An arginine on a strand, just ahead of a glycine-rich loop, marks the binding site studied here on an NTPase from Methanocorpusculum. The binder is a 77-residue minibinder. All structures and all verdicts on binding below come from computation, not experiment.

Target sequence: MQSHIFLTGDIQVGKSTIIRNVIPELGITPGGFWTCWGDLLPDGSADLFLLGMDEAPSSDRIAARRFGSGRGITAFPEIFDEVGSRLIAEASSSPLIIMDELGFIEKDAATFRHAVLSAQNGSVPILGVVRNMQTPFLDSVRSHPNLKVVIITKENREEIFEQVLEVCKKNYSR

Starting binder sequence: NEEEEEEEEISAKDVKDLPPDEKFKLIVKDALKIVKDNDLNDPASYREIVDEAMEIFGVDDSAFKEQALEFVEEELQ

Predicted complex (target, then binder):
Amino acid sequence: MQSHIFLTGDIQVGKSTIIRNVIPELGITPGGFWTCWGDLLPDGSADLFLLGMDEAPSSDRIAARRFGSGRGITAFPEIFDEVGSRLIAEASSSPLIIMDELGFIEKDAATFRHAVLSAQNGSVPILGVVRNMQTPFLDSVRSHPNLKVVIITKENREEIFEQVLEVCKKNYSR
Amino acid sequence: NEEEEEEEEISAKDVKDLPPDEKFKLIVKDALKIVKDNDLNDPASYREIVDEAMEIFGVDDSAFKEQALEFVEEELQ
Repeated sequence: MQSHIFLTGDIQVGKSTIIRNVIPELGITPGGFWTCWGDLLPDGSADLFLLGMDEAPSSDRIAARRFGSGRGITAFPEIFDEVGSRLIAEASSSPLIIMDELGFIEKDAATFRHAVLSAQNGSVPILGVVRNMQTPFLDSVRSHPNLKVVIITKENREEIFEQVLEVCKKNYSR
Repeated sequence: NEEEEEEEEISAKDVKDLPPDEKFKLIVKDALKIVKDNDLNDPASYREIVDEAMEIFGVDDSAFKEQALEFVEEELQ
């Protein structure tokens, strides 16, 4: 029985920071993925990078673009399906899988969405972030019986950090 | 009201220096497009979309956020 933890809460409450601070305290090397927006480019757009644990941003890792012509977000589902799914699959041999973050941008990346749902049924615990949104995919993620959704606020960040750390340390106690 | 005019004037250096009303126009256009394209009409969702855009543009102003959310909410009615 695996215990998965997904953080949720408003932007700027430090969900990713909690995860980044927990990992060094565990003394393990996680697998999985991160997403992050890059800086605004000269044309006013911004790229969403989908990266492995120690991977630097590069043009081969652009999963979406925002503020381009017509505004809004243009997704590149093939990056989620190819890169994201590979990172999840490789993480099956790791002691912890990072999934930061799951949202709406991957809605057309069926292979990736299936990989996420399948990993929840696997033997490796997941520590992730799920956006505060209602979509069929995110509803499926949250409904997993071994998943705990933890709401982060500016007021409870320190308590949640300690709670997440304690749970994760239990998962590696042998 | 030509989106191409604003795109031509935008650069990495210029974006940080845009007046707040120009940033506002870009952010609310972006949010409305995303909401429409992804069926994200609930207040929690479009708050997330506006907050994220403000972070990317470097805007940290609660009055700005309130005005942007009111604009988006009215346009969705």

That arginine is the target's Arg66, and at the outset it forms salt bridges with binder Asp30 in helix 1 and Glu52 in helix 2. Helix 1 also lies against the target's Gly72, Ile73 and Phe104, while helix 2 reaches its Ile11, Arg131 and Met133. Every mutation is in the binder, and each design is compared with the parent sequence, meaning the best one so far.

What happens with Ser11Phe/Glu52Tyr? Predicted binding is much weaker. In helix 2, Glu52 pairs with target Arg66 and Arg131, whereas the neutral Tyr52 only rests against target Trp37 and Arg131. The binder shifts, and its Asp30 also loses the salt bridge to Arg66. Phe11, in a loop, gains a backbone hydrogen bond to target Gly44. The lost charge pairing is a likely cause, though neither mutation is tried alone.

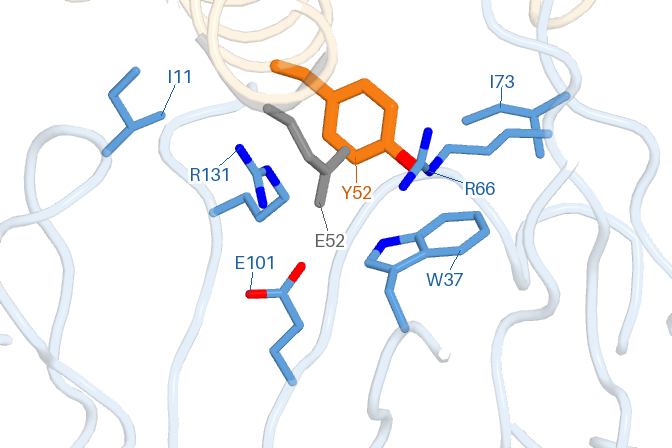
Glu52Tyr near target Trp37, Arg66 and Arg131, with the old side chain in gray, the new one in orange and target residues in blue. Dashes in these pictures mark polar contacts in a single prediction; a bond that most other predictions lack is treated as absent in the text.

How does Glu7Phe/Ser45Thr fare? It weakens predicted binding. Loop position 7 has no lasting contact with either side chain. In helix 2, Ser45 skims the target's Asn132, Met133 and Gln134, and the branched Thr45 settles against Met133. These contacts offer no clear reason for the decline.

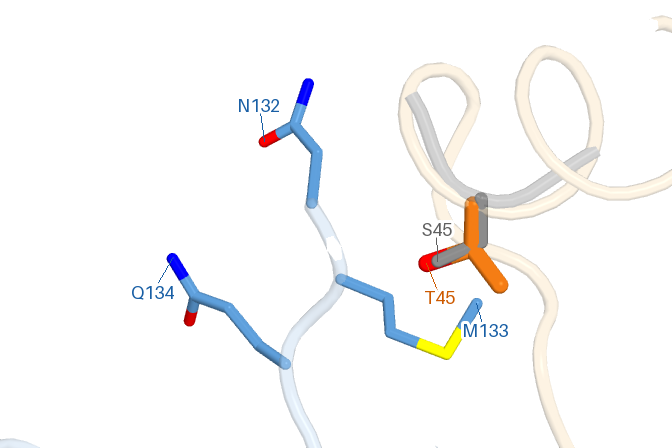
Ser45Thr beside target Asn132, Met133 and Gln134.

What does Glu48Met/Ile49Leu do in helix 2? Predicted binding is essentially unchanged. Met48 stays against target Asn132 and Met133, giving up the glutamate's salt bridge to Arg131 but also its unfavorable closeness to Asp10. Leu49 exchanges a backbone hydrogen bond to target Arg66 for nonpolar contact with Phe104 and Met133. Gains and losses may cancel.

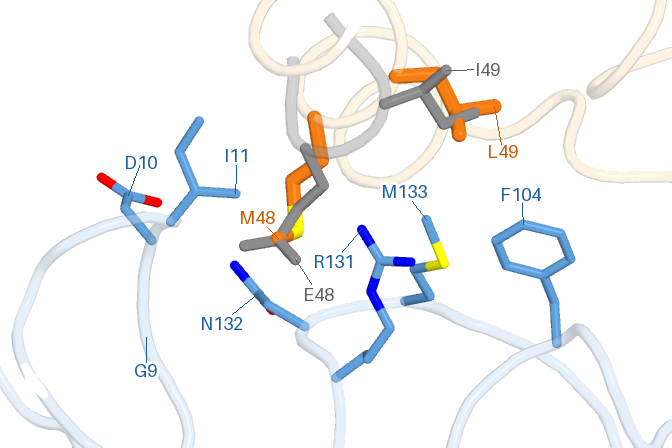
Glu48Met/Ile49Leu among target Asp10, Phe104, Arg131 and Met133.

And Ser45Ile/Glu48Arg, in the same helix? Predicted binding is far weaker. The complex cannot be modelled reliably, so the new contacts are unknown. Isoleucine adds branched bulk where serine only skims the target's Met133 loop, and arginine puts a large positive group where glutamate pairs with target Arg131. Either could contribute.

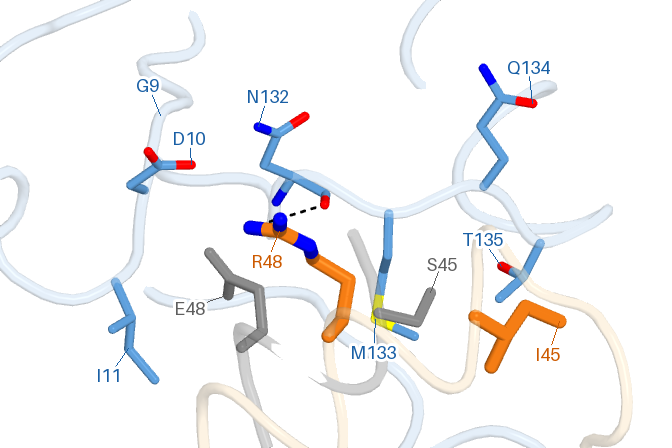
Ser45Ile/Glu48Arg near target Asp10, Asn132, Met133 and Gln134.

What follows from Glu3Ala/Glu48Lys? Predicted binding stays about level. Loop position 3 remains clear of the target. The binder shifts, and Lys48 trades the salt bridge with target Arg131 for one with Glu101, while sitting near Arg131's like charge and touching Val13. The new partner may offset that repulsion, so a positive charge at 48 is not in itself ruled out.

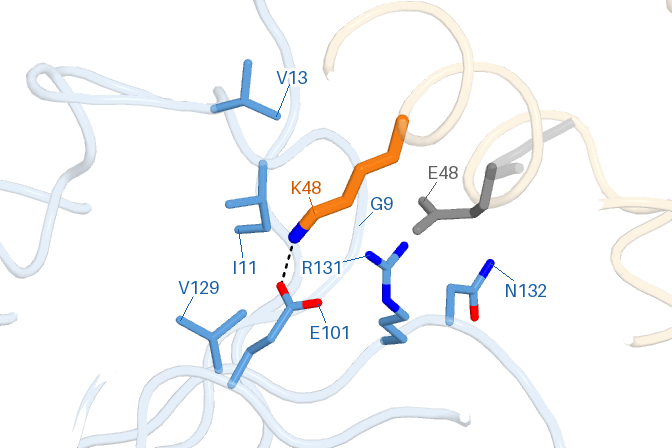
Glu48Lys with target Val13, Glu101 and Arg131.

How does helix 1 respond to Leu26Lys/Asn38Asp? The design is predicted to bind much more weakly. Asp38 keeps the asparagine's contacts with target Phe104 and Lys107 and even adds a salt bridge to Lys107. Position 26 stays marginal, brushing target Ser69 instead of Arg71. However, the binder moves, and contacts with target Arg66, Phe67 and Gly72 are lost. The move may cost more than the salt bridge gains, but its cause is unclear.

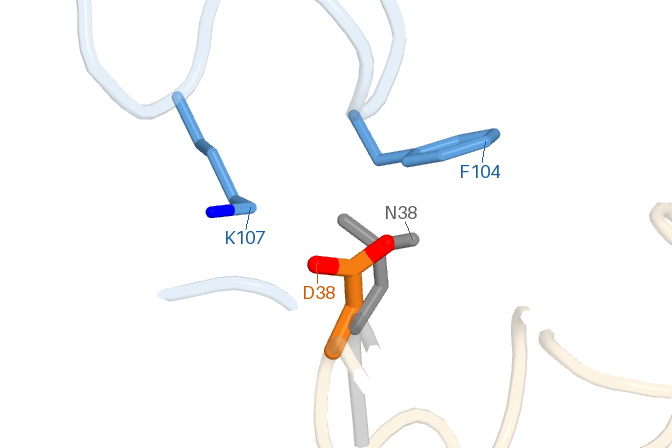
Asn38Asp beside target Phe104 and Lys107.

Does Glu6Tyr/Ala12Lys make a difference? Predicted binding hardly moves. Both positions are in a loop, where 6 has no stable target contact before or after. Ala12 grazes the target's Leu40 to Pro42, and Lys12 loses even that, so little seems to be at stake.

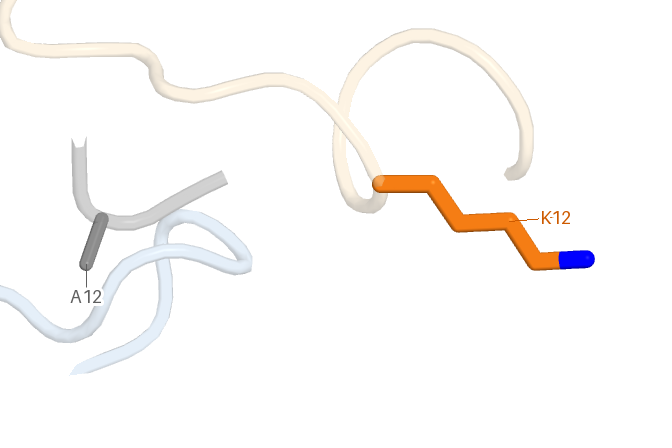
Ala12Lys, with the old binder laid onto the new pose and no target residue near enough to draw.

What about Ile10Leu/Lys33Glu? This design is on a par with the parent sequence in predicted binding. Loop position 10 stays off the interface. In helix 1, Lys33 lies against target Arg71 and Gly72, while Glu33 only brushes them. Opposite charges might be expected to pair, but no salt bridge to Arg71 forms.

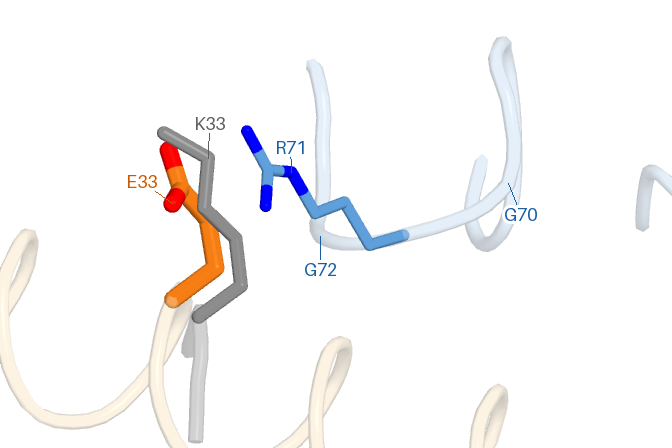
Lys33Glu next to target Gly70, Arg71 and Gly72.

What is the effect of Glu55Phe/Ile56Val in helix 2? Predicted binding is stronger, and this design becomes the parent sequence. Glu55 hardly reaches target Ile11 and Gln12, but the broad ring of Phe55 lies against Gln12. The smaller Val56 keeps target Leu40 and exchanges Trp37 and Phe67 for Gly44 and Arg66. Binder Val15 also gains a backbone hydrogen bond to target Pro42, although that appears with Glu48Met/Ile49Leu too, without benefit. Closer packing by helix 2 may explain the gain, which belongs to the two mutations jointly.

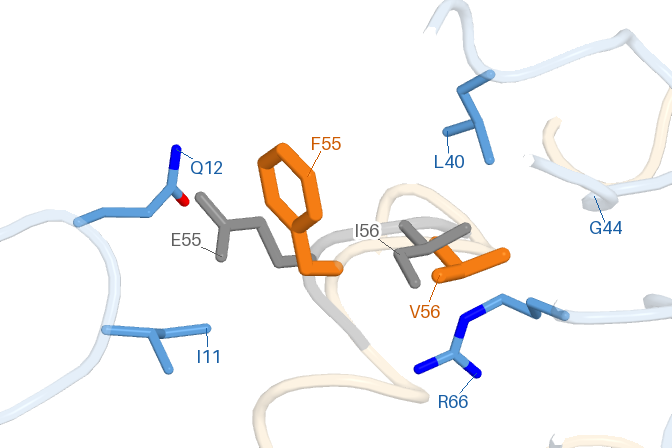
Glu55Phe/Ile56Val near target Gln12, Leu40, Gly44 and Arg66, with the old binder laid onto the new pose.

Where does Lys33Thr/Glu48Tyr lead? To weaker predicted binding. Thr33 keeps target Arg71 and adds a hydrogen bond to the Gly70 backbone. Tyr48 spreads across the target's Asp10, Ile11 and Arg131 to Met133, but lacks the salt bridge to Arg131 and the hydrogen bond to the Asn132 backbone that Glu48 makes in this parent sequence. Binder Val56 also leaves target Leu40 and Gly44. Since methionine and lysine give up the same salt bridge at no net cost, the rigid ring is a plausible suspect.

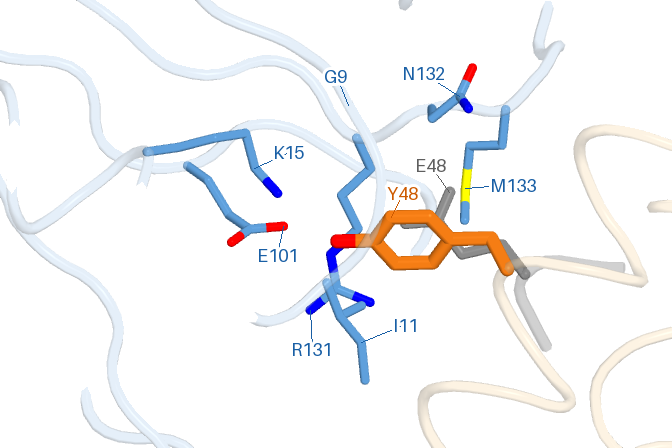
Glu48Tyr among target Ile11, Arg131, Asn132 and Met133.

What comes of Asp14Tyr/Ile49Trp? Predicted binding becomes much weaker. Loop position 14 touches target Pro42 either way. Ile49 now sits against the target's Phe104 and Met133, and Trp49 keeps Phe104 but trades Met133 for Ile73. A spot that accepts isoleucine or leucine may be too tight for tryptophan, though Tyr14 could share the blame.

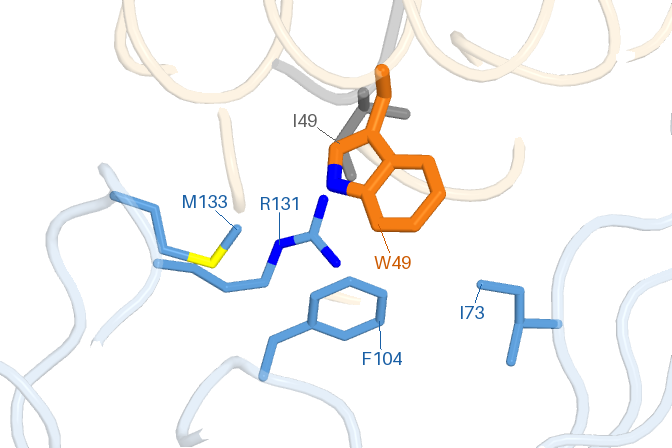
Ile49Trp with target Ile73, Phe104 and Met133.

How does Asp51Glu/Phe55Tyr compare? Predicted binding is much the same. In helix 2, Tyr55 lies on target Gln12 as phenylalanine does, suggesting that either ring serves. The longer Glu51 loses the aspartate's contact with target Ile11 and approaches the like-charged Asp10, with no evident net penalty.

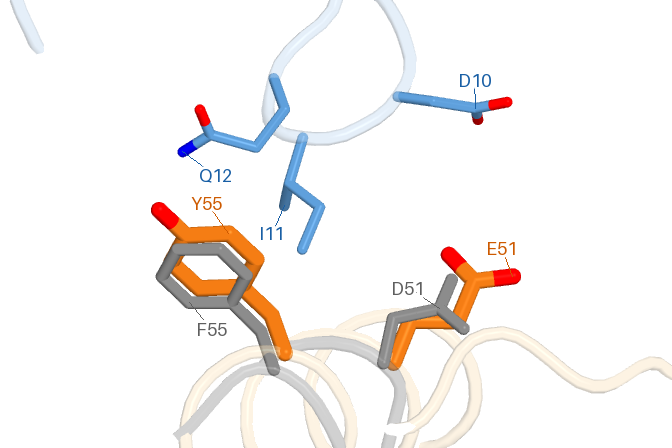
Asp51Glu/Phe55Tyr beside target Asp10, Ile11 and Gln12.

What does Asp14Pro/Ser45Ala bring? Stronger predicted binding, so both mutations join the parent sequence. Pro14 keeps the contact with target Pro42 and may stiffen the binder's loop. Ala45 stays on target Met133 but gives up the hydrogen bond that Ser45 makes to the Gln134 backbone. Binder Asp42 now bonds to that backbone, and binder Ala44 and Glu48 meet target Asn132. A small, helix-favoring alanine may let helix 2 nestle closer, consistent with the poorer threonine and isoleucine designs, but its share cannot be separated from proline's.

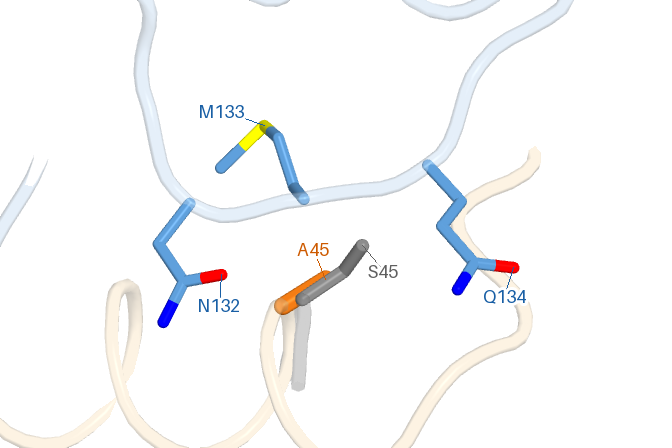
Ser45Ala against target Asn132, Met133 and Gln134.

What results from Ile34Leu/Glu52Gln? Predicted binding is weaker. In helix 1, Leu34 touches the same target residues as isoleucine: Gly72, Ile73 and Phe104. Gln52 resembles glutamate in size but has no charge, and it loses the salt bridges to target Arg66 and Arg131. Binder Ile49 also slips off Phe104. Together with the Tyr52 design, this suggests that the negative charge matters.

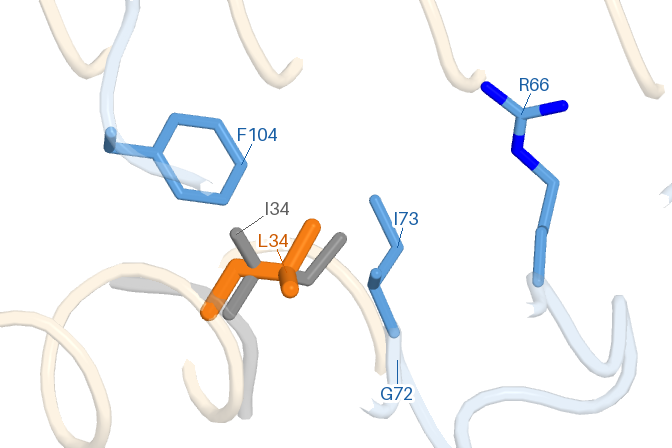
Ile34Leu near target Arg66, Gly72, Ile73 and Phe104.

How does Leu26Met/Ser62Asp turn out? Predicted binding holds steady, and the parent sequence is kept. Met26 rests on target Ser69 just as leucine does, an exchange of similar nonpolar side chains. Position 62, in helix 3, makes no sustained contact either way.

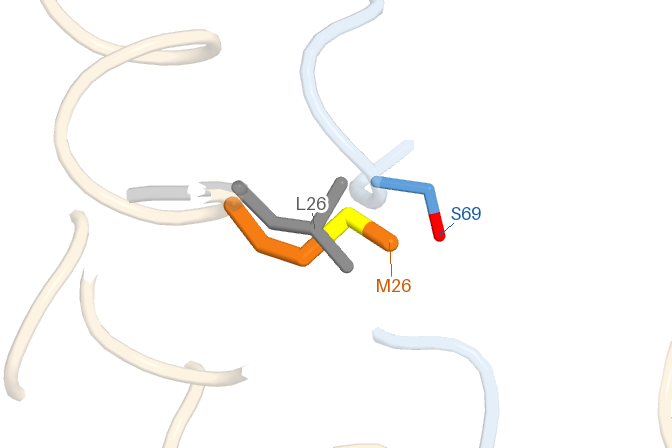
Leu26Met beside target Ser69.

The best design overall carries Asp14Pro/Ser45Ala/Glu55Phe/Ile56Val. Its interface is modelled with confidence, and its predicted binding is stronger than that of the starting design.

Final binder sequence: NEEEEEEEEISAKPVKDLPPDEKFKLIVKDALKIVKDNDLNDPAAYREIVDEAMFVFGVDDSAFKEQALEFVEEELQ

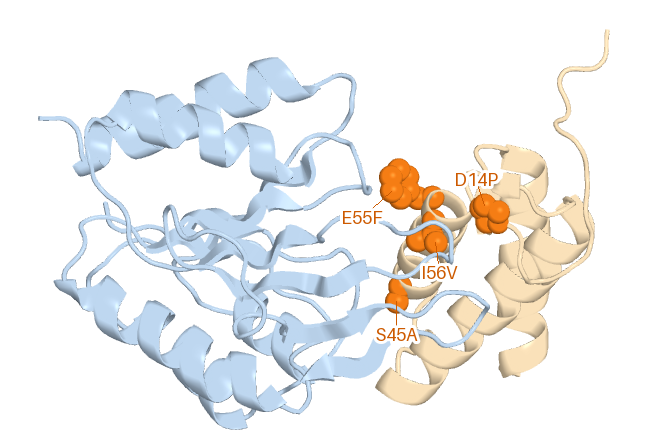
The final complex, with the target in pale blue, the binder in pale orange and side chains that differ from the start as orange spheres.

What, then, does this target want from a binder? The predictions favor acidic side chains facing its arginines: binder Glu52 pairing with Arg66 and Arg131, and Asp30 with Arg66. They favor medium aliphatic residues at binder 34 and 49 against target Phe104, a small one at 45 against Met133, and an aromatic ring at 55 on Gln12 together with valine at 56 near Leu40. Proline at binder 14 suits the contact with target Pro42, beside the backbone hydrogen bond from binder Val15. Binder position 48 accepts glutamate, methionine or lysine, and mutations away from the interface bring no predicted gain.

Because the mutations come in pairs, the warnings are inferences. The predictions argue against a neutral residue at binder 52, branched side chains at 45, tryptophan at 49, tyrosine or arginine at 48, and Lys26 combined with Asp38, whose extra salt bridge comes with a displaced binder.